The surface covered by this antibody Fv lay across several strands and adjoining loops of a PilZ domain-containing protein from Sphingomonas. It offered exposed hydrophobic side chains, a short acidic stretch and a segment bearing arginines. All structures here were modeled, and every statement about binding is a prediction drawn from those models, not a measurement.

Target: MNTHRGPVADAGKDRLDRRYSNRTAMSLPAVLITSLADEHPAIIQNVSTLGFKLRSEYRVTVGRFLSLNIPGLTAYSGWVAWSYLDQFGLDVANAIPEPVIEHIIAMALQASEGVHHEVKRRNLGI

Starting Fv: VH: QVQLVQSGAEVKKPGASVKVSCKASGYTSNKDPINWVRQAPGQGLEWMGEITLARDFSYYDEKFQGRVTMTRDTSISTAYMELSRLRSDDTAVYYCARAKIKRQPPKLYWGQGTTVTVSS VL: DIQMTQSPSFLSASVGDRVTITCRASQSIDDYLAWYQQKPEKAPKRLIYKASRLASGVPSRFSGSGSGTEFTLTISSLQPEDFATYYCQQTDYQDLTFGQGTKLEIK

Co-folded model of the target and the binder:
């Protein structure tokens, strides 16, 4: 259910192309922080200079504030641009620099490698 | 240490408006989200809405849509909540709450409350 | 949308007692529930988040449990400063909803 409760955040005014189908795909754990300081887990599915595509059990509302805390980085504040099923787009207040995007992609690769290492060790009887 | 100080108590007639202020001091950021919550006498807490950033990024609960306006002036670290067309059932204590999201764990800091009485 | 119902509405207990307050959600909110304490003429203070996690600076005599639709706040040994009204809050939806409160009084 995508019900607006108030004014839409002015992150670039009526940004109709906030969802990017050709972004680099990834699977990186992160934490959503609400305006009331509640924490919810999420998975970053892709990132660009304009924001994030996320998956979460948390039921977001379009236009609401969220901050995204990526372990090892600062929090990225923004607003829910769209929501569909367990996925949503978060438009960020300030563009994410390209070096930071590269770092986030590298972090996602490390997280993926860590998961594979843990599964391999258990499968080998470690 | 974050402190939030709200404006003083107000007595209003039905149909009037009230504007409550919430000034922050201590270790705060002009990017911290600010919420407004009210509590009618003998009742529970009711979330009214949020405002982030100095440029009036806000979202209001549907109950208050059209009657509430939340703004902020980051130059004096102050947020405002204005409620118009007051009714007797708007009599409540109004609280601001600021989230410090760069803290681990994140923490919510509350103002002392502002009593608004609406009576004929 | 989500209704949060607390029981009991009033609770009378003695210092040292173990007290339990229950919160019921009208639909599943997994473990996304917070508990607040509010003393007379004071702002609310968060005690518990994510159903069972203790907020910073909150005494360990407070604990929370539950998931889905049923949640419990427990005070293992009631202290004089625990007189307050306690509220549960669902944190699963951004349309935040509080319970009606449980007022805890000393006998």
């Amino acid at each position: 259910m995508n019900t607006h409760r108030g004014p839409v955040a002015d992150a670039g005014k009526d940004r109709l192309d906030r969802r990017y189908s050709n972004r680099t795909a990834m699977s990186l754990p992160a934490v959503l922080i609400t305006s009331l300081a509640d924490e919810h887990p999420a998975i970053i599915q892709n990132v660009s200079t304009l924001g994030f595509k996320l998956r979460s059990e948390y039921r977001v509302t379009v236009g609401r504030f969220l901050s995204l805390n990526i372990p090892g980085l600062t929090a990225y504040s923004g607003w829910v641009a769209w929501s569909y099923l367990d996925q949503f787009g978060l438009d960020v207040a300030n563009a994410i620099p390209e070096p930071v995007i590269e770092h986030i992609i590298a972090m996602a690769l490390q997280a993926s490698e860590g998961v594979h290492h843990e599964v391999k060790r258990r499968n080998l009887g470690i | 240490q974050v402190q939030l100080v709200q404006s003083g108590a107000e007595v209003k007639k039905p149909g009037a408006s009230v504007k409550v202020s919430c000034k922050a001091s201590g270790y705060t950021s002009n990017k911290d989200p600010i919420n407004w919550v009210r509590q009618a006498p003998g009742q529970g807490l009711e979330w009214m809405g949020e405002i982030t950033l100095a440029r009036d990024f806000s979202y209001y609960d549907e109950k208050f849509q059209g009657r509430v306006t939340m703004t902020r002036d980051t130059s004096i670290s102050t947020a405002y909540m204005e409620l118009s067309r007051l009714r007797s059932d708007d009599t409540a204590v109004y609280y601001c709450a600021r989230a410090k999201i760069k803290r681990q764990p994140p923490k919510l800091y509350w103002g002392q409350g502002t009593t608004v009485t609406v009576s004929s | 949308d989500i209704q949060m119902t607390q029981s009991p509405s009033f609770l009378s207990a003695s210092v040292g007692d173990r007290v339990t307050i229950t919160c019921r959600a009208s639909q599943s909110i997994d473990d996304y529930l917070a508990w607040y304490q509010q003393k007379p003429e004071k702002a609310p203070k968060r005690l518990i988040y994510k159903a069972s996690r203790l907020a910073s600076g909150v005494p360990s005599r407070f604990s929370g449990s539950g998931s889905g639709t049923e949640f419990t706040l427990t005070i293992s040994s009631l202290q004089p400063e625990d007189f307050a009204t306690y509220y549960c809050q669902q944190t699963d939806y951004q349309d935040l909803t509080f319970g009606q409160g449980t007022k805890l009084e000393i006998k």

Numbering runs sequentially along each chain and follows no antibody scheme. Antibody residues are marked heavy or light, and all others belong to the target. Each trial was compared with the reference, the best design so far, which at first was the starting Fv.

Trial 1 made heavy E50A/T52V in CDR-H2. Heavy E50 had formed a salt bridge with target R64 and hydrogen bonds to S35 and the F65 backbone, while heavy T52 rested against F65. Predicted affinity fell. The alanine only grazed S35, and the valine touched F65 and W79. The added hydrophobic contact probably could not repay the loss of the glutamate's polar network.

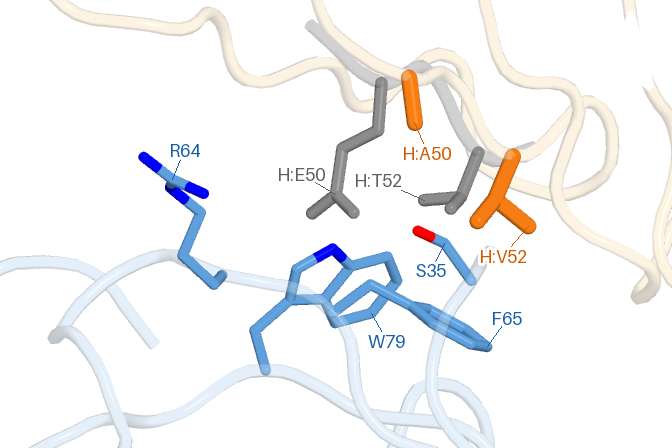
Heavy E50A/T52V beside target S35, R64, F65 and W79, with old side chains in gray, new ones in orange and target residues in blue. Here and below, any dashes link polar atoms that lie close in one sampled model; the discussion ignores those that don't recur across predictions.

Trial 2 tried light D95W/L96I in CDR-L3, where the aspartate had brushed target R64 and the leucine had lain against L36. Computed binding went down sharply. The isoleucine kept L36, but the tryptophan found no stable partner, and light Y93 lost its hydrogen bond to R59. A bulky ring may have disturbed the loop, although the two changes were not tested separately.

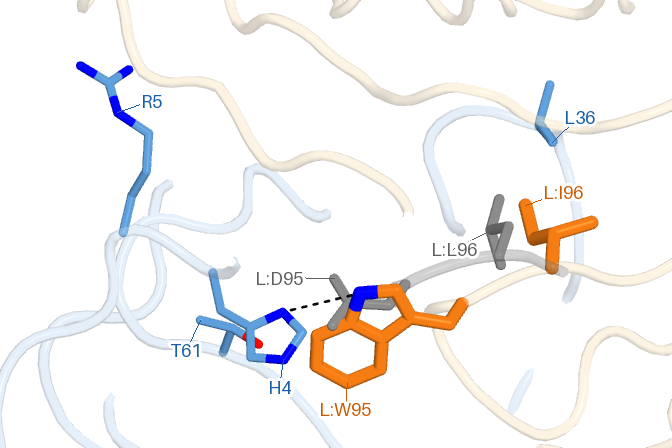
Light D95W/L96I with target H4, R5, L36 and T61.

In trial 3, heavy S58N/P106D replaced a CDR-H2 serine with no lasting target contact and a CDR-H3 proline nestled against I33, A37 and E39. Predicted affinity fell steeply. The asparagine found no partner, and the aspartate barely reached A37. A carboxylate was plausibly a poor match for nonpolar I33 and acidic E39.

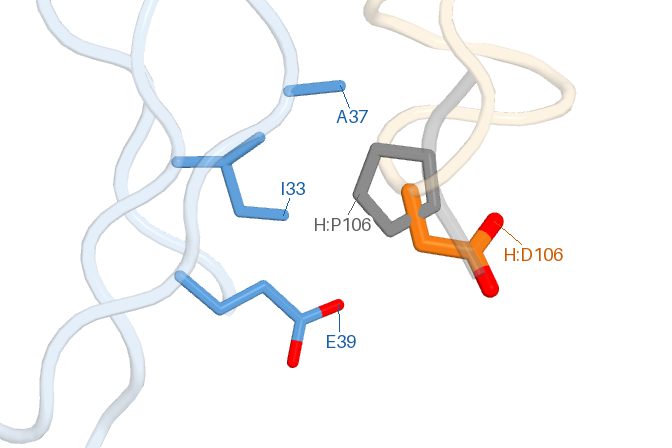
Heavy P106D with target I33, A37 and E39.

Trial 4 introduced heavy P33S/F57H. The CDR-H1 proline had touched target S35 and F65, and the CDR-H2 phenylalanine had leaned on W79. Computed binding was essentially unchanged, and the reference stayed. The serine retained F65, the histidine retained W79, and heavy R55 gained a hydrogen bond to the A93 backbone. Both sites seemed to tolerate a more polar residue of similar size.

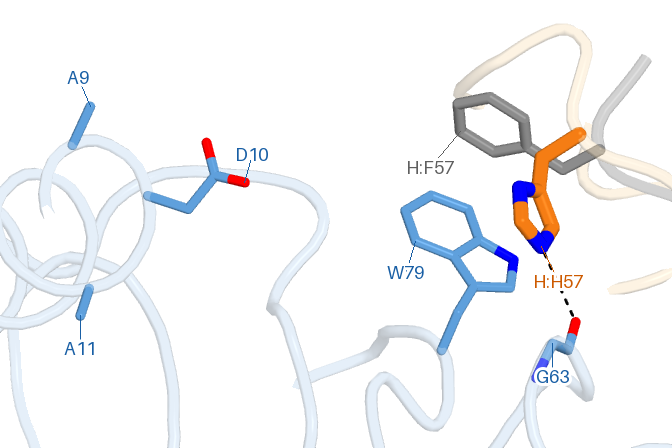
Heavy F57H with target A9, D10, A11, G63 and W79.

Trial 5 tested heavy K31Y/Y59Q. The lysine in CDR-H1 had only skimmed target N94, whereas the tyrosine in CDR-H2 had spread across R5, T61, G63 and R64. The result was a large fall in predicted affinity. Heavy Y31 reached F65, W79 and A93, but the glutamine scarcely touched T61 and R64. The Fv shifted, and heavy E50 lost its hydrogen bond to F65, suggesting that the new contacts came at the expense of better ones.

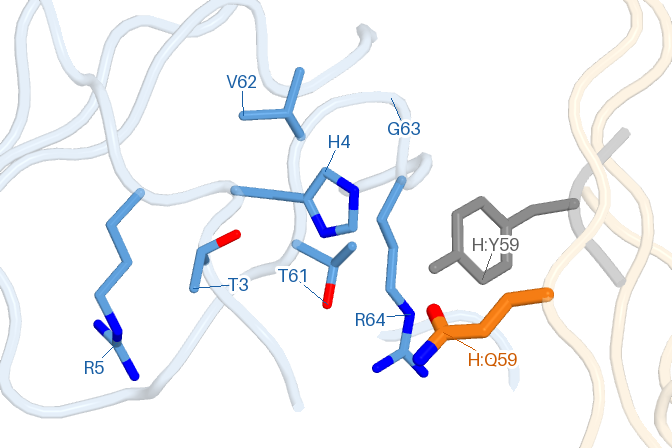
Heavy Y59Q with target R5, T61, G63 and R64.

Trial 6 combined heavy Y59R/light Q94L. Besides that same tyrosine, it removed a CDR-L3 glutamine that had fitted against target Y58, V60 and R64 and hydrogen-bonded to the T61 and F65 backbones. Computed binding went down. In a shifted pose, the new arginine lay close to R64, and the leucine made only glancing contacts. Charge repulsion and lost hydrogen bonds could both have contributed.

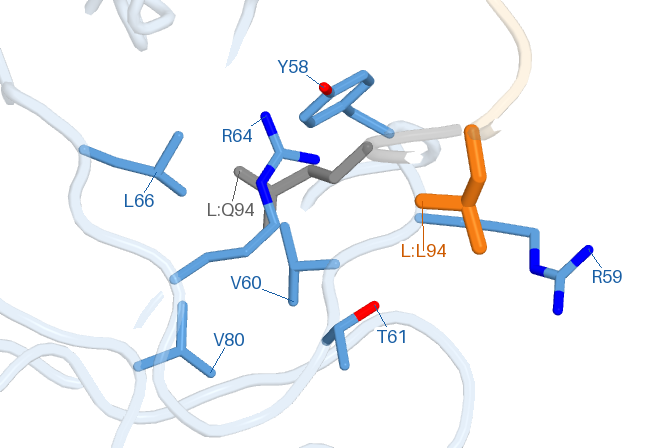
Light Q94L with target Y58, R59, V60, T61 and R64.

Heavy F57Y/light S28N came in trial 7. The phenylalanine had contacted target W79, and the CDR-L1 serine had just reached R59. Predicted affinity held about level, so neither change was kept. The Fv moved, with the tyrosine hydrogen-bonding to T61 and touching G63 and R64, while the asparagine had no regular partner. Gains at heavy K31 may have helped offset losses at heavy N35 and heavy W47.

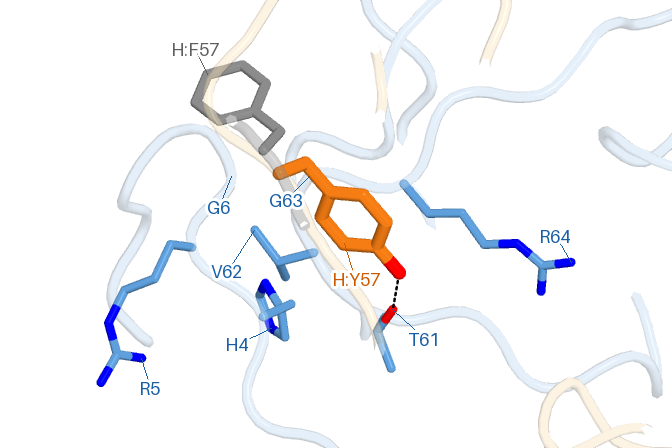
Heavy F57Y with target T61, G63 and R64, the old binder laid onto the new pose.

Trial 8 made heavy S58M/I101L. The serine had no steady partner, but the CDR-H3 isoleucine had sat against target I33, F65 and S67. Computed binding went down a long way. The methionine stayed unengaged, the leucine lost I33, and the pose shifted, drawing heavy W47 off R64. Isoleucine's branching may have suited this patch in a way that its isomer could not match.

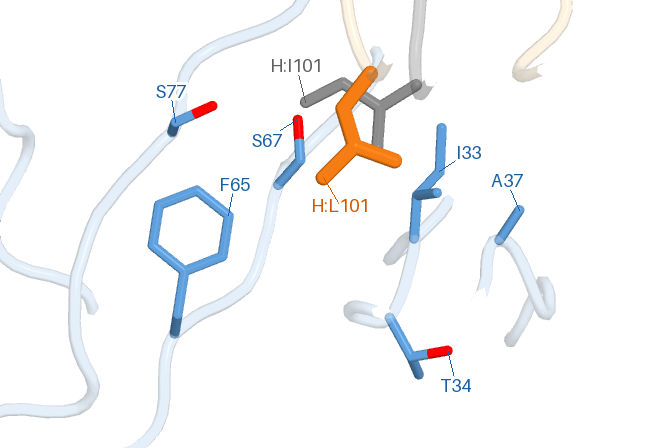
Heavy I101L with target I33, F65 and S67.

Trial 9, heavy K31H/Y59Q, returned to the lysine near target N94 and the tyrosine spanning R5, T61, G63 and R64. Predicted affinity fell. The histidine touched A93 and hydrogen-bonded to N94, while the glutamine kept only R64. The fall was smaller than in trial 5, so histidine was preferable to tyrosine at heavy 31 in this setting. The shared loss of heavy Y59 was a likely cost in both.

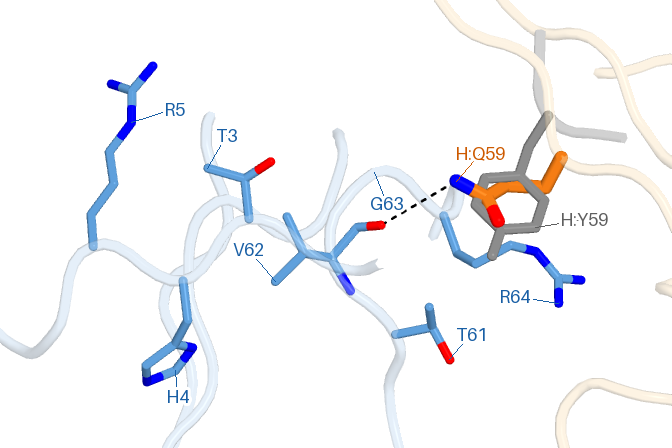
Heavy Y59Q with target R5 and the stretch from T61 to R64.

Trial 10 paired heavy P33Y/light Q94D, replacing the proline on target S35 and F65 and the glutamine bonded to the T61 and F65 backbones. Computed binding went down steeply. The variant could not be placed reliably on the target, so there were no contacts to explain the result.

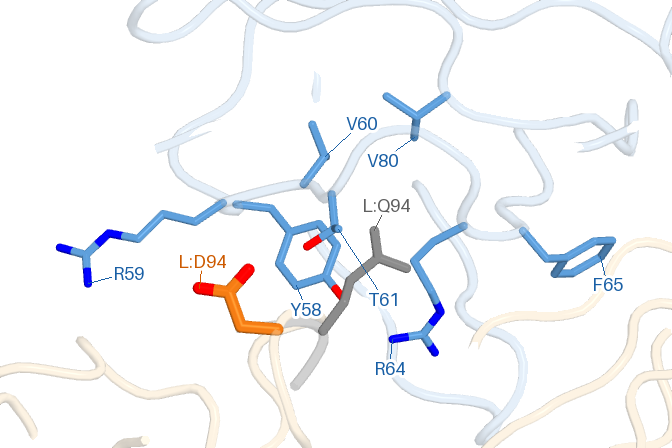
Light Q94D with target Y58, T61, R64 and F65, the variant laid onto the earlier design's pose.

Trial 11 made light Y93S/Q94S in CDR-L3. The tyrosine had touched and hydrogen-bonded to target R59, and the glutamine had reached among Y58, V60, T61, R64 and F65. Predicted affinity rose, and this design became the reference. Light S93 still touched R59. Light S94 hydrogen-bonded to the side chain and backbone of T61, while its own backbone bonded to Y58, R59 and R64. Smaller side chains probably let the antibody's main chain settle closer to this target loop.

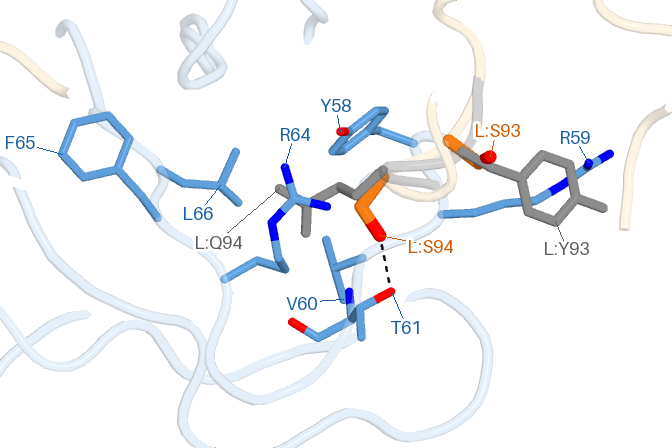
Light Y93S/Q94S with target Y58, R59, T61 and R64.

In trial 12, heavy L108M/light S93Y replaced a CDR-H3 leucine lying on target L36 and the new serine beside R59. Computed binding went down. The methionine touched L36 and A37, and the restored tyrosine regained its hydrogen bond to R59. However, light S94 lost its backbone bonds to Y58 and R59, consistent with a small neighbor helping it sit closely.

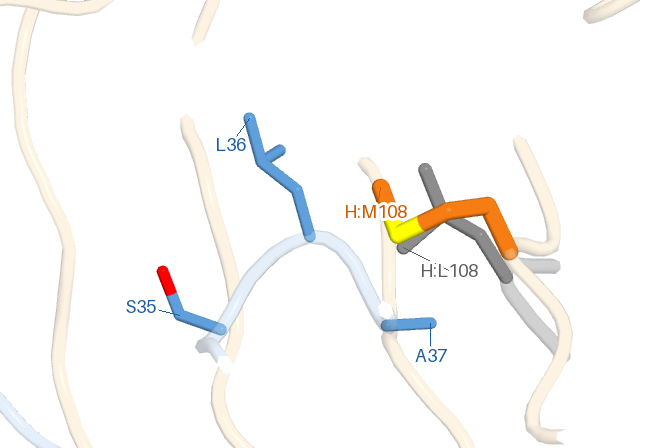
Heavy L108M with target S35, L36 and A37.

Trial 13 tested heavy S58R/light S94F. In the current reference, the heavy serine had grazed target N2 and T3, and the light serine had held the hydrogen-bond network around T61. Predicted affinity fell by a wide margin. The arginine made no lasting contact, and the phenylalanine touched only R64. The ring was probably too large for the site, and it had no hydroxyl to offer T61.

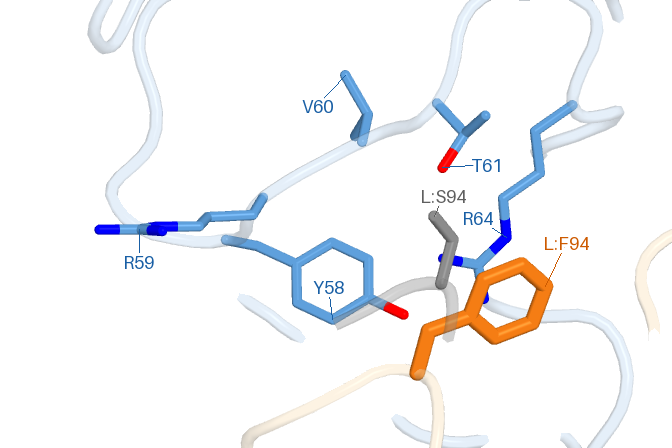
Light S94F with target Y58, R59, V60, T61 and R64.

Trial 14 introduced heavy F57R/light L96V. The phenylalanine had lain against target H4 and W79, and the leucine against L36. Computed binding went up, and both changes entered the reference. The arginine rested on W79, the valine kept L36, and light S94 gained contact with V60. Arginine can pair favorably with an aromatic ring, and valine may have given CDR-L3 room, but these modest contact differences did not reveal which change helped.

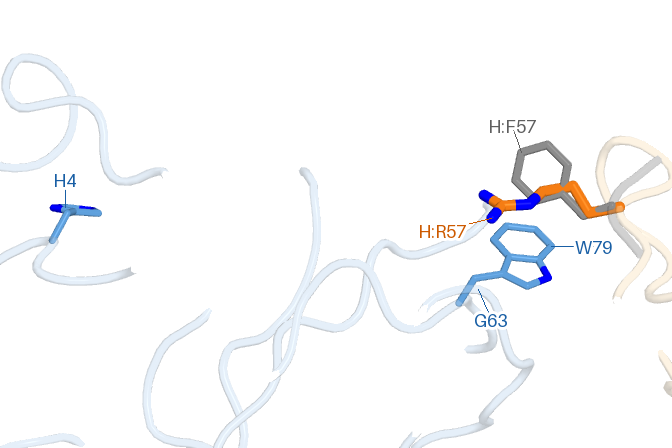
Heavy F57R with target H4, G63 and W79.

Trial 15 made heavy P33L/light Y32P. The proline had contacted target S35 and F65, and the CDR-L1 tyrosine had touched H40. Predicted affinity fell sharply. Both new residues kept those partners, although heavy T52 lost a hydrogen bond to W79, so the contacts explained little. Moving proline out of one loop and into another may have altered their preferred shapes.

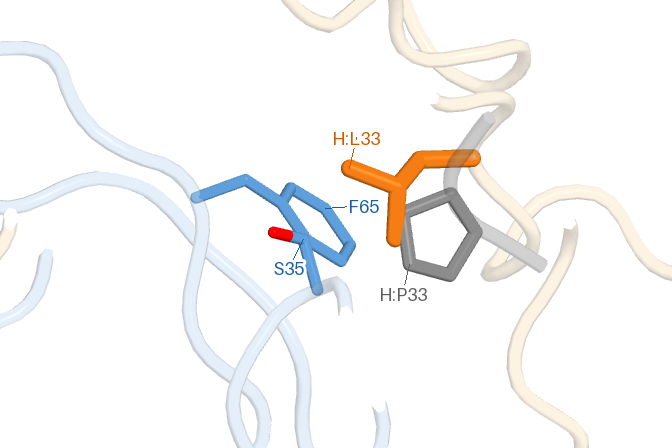
Heavy P33L with target S35 and F65.

The best design was the one from trial 14, carrying heavy F57R and light Y93S/Q94S/L96V. Its predicted affinity had risen far above that of the starting Fv.

Final Fv: VH: QVQLVQSGAEVKKPGASVKVSCKASGYTSNKDPINWVRQAPGQGLEWMGEITLARDRSYYDEKFQGRVTMTRDTSISTAYMELSRLRSDDTAVYYCARAKIKRQPPKLYWGQGTTVTVSS VL: DIQMTQSPSFLSASVGDRVTITCRASQSIDDYLAWYQQKPEKAPKRLIYKASRLASGVPSRFSGSGSGTEFTLTISSLQPEDFATYYCQQTDSSDVTFGQGTKLEIK

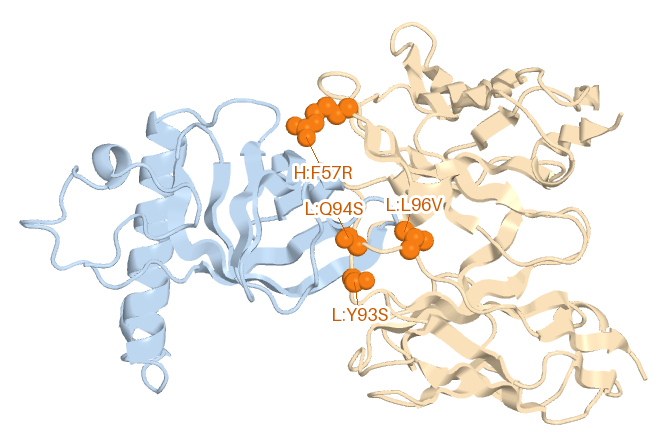
The whole final complex, with the target in pale blue, the binder in pale orange and side chains that differ from the start as orange spheres.

Along the target segment from Y58 to R64, the predictions favored a compact CDR-L3 able to make backbone hydrogen bonds, with serines at light 93 and light 94. Acidic residues met the target's arginines, heavy E50 at R64 and light D92 at R59, while the ring of heavy Y59 covered T61, G63 and R64. Heavy N35 bonded to S35 and light R46 paired with D38, though neither was varied.

On the patch formed by target I33, L36, A37 and F65, the favored design used closely fitting nonpolar residues: heavy P33, heavy I101, heavy P106, heavy L108 and light V96. Heavy 57, near W79, accepted several side chains and held arginine in the best design.

The predictions disfavored designs with leucine, phenylalanine or aspartate at light 94, bulk at heavy 33 or light 95, an acid at heavy 106, proline at light 32, or replacements for heavy E50, heavy Y59 and heavy I101. Every design that altered heavy S58 also fared poorly, despite that residue's scant contact. Because changes came in pairs, these preferences for single positions remain inferences.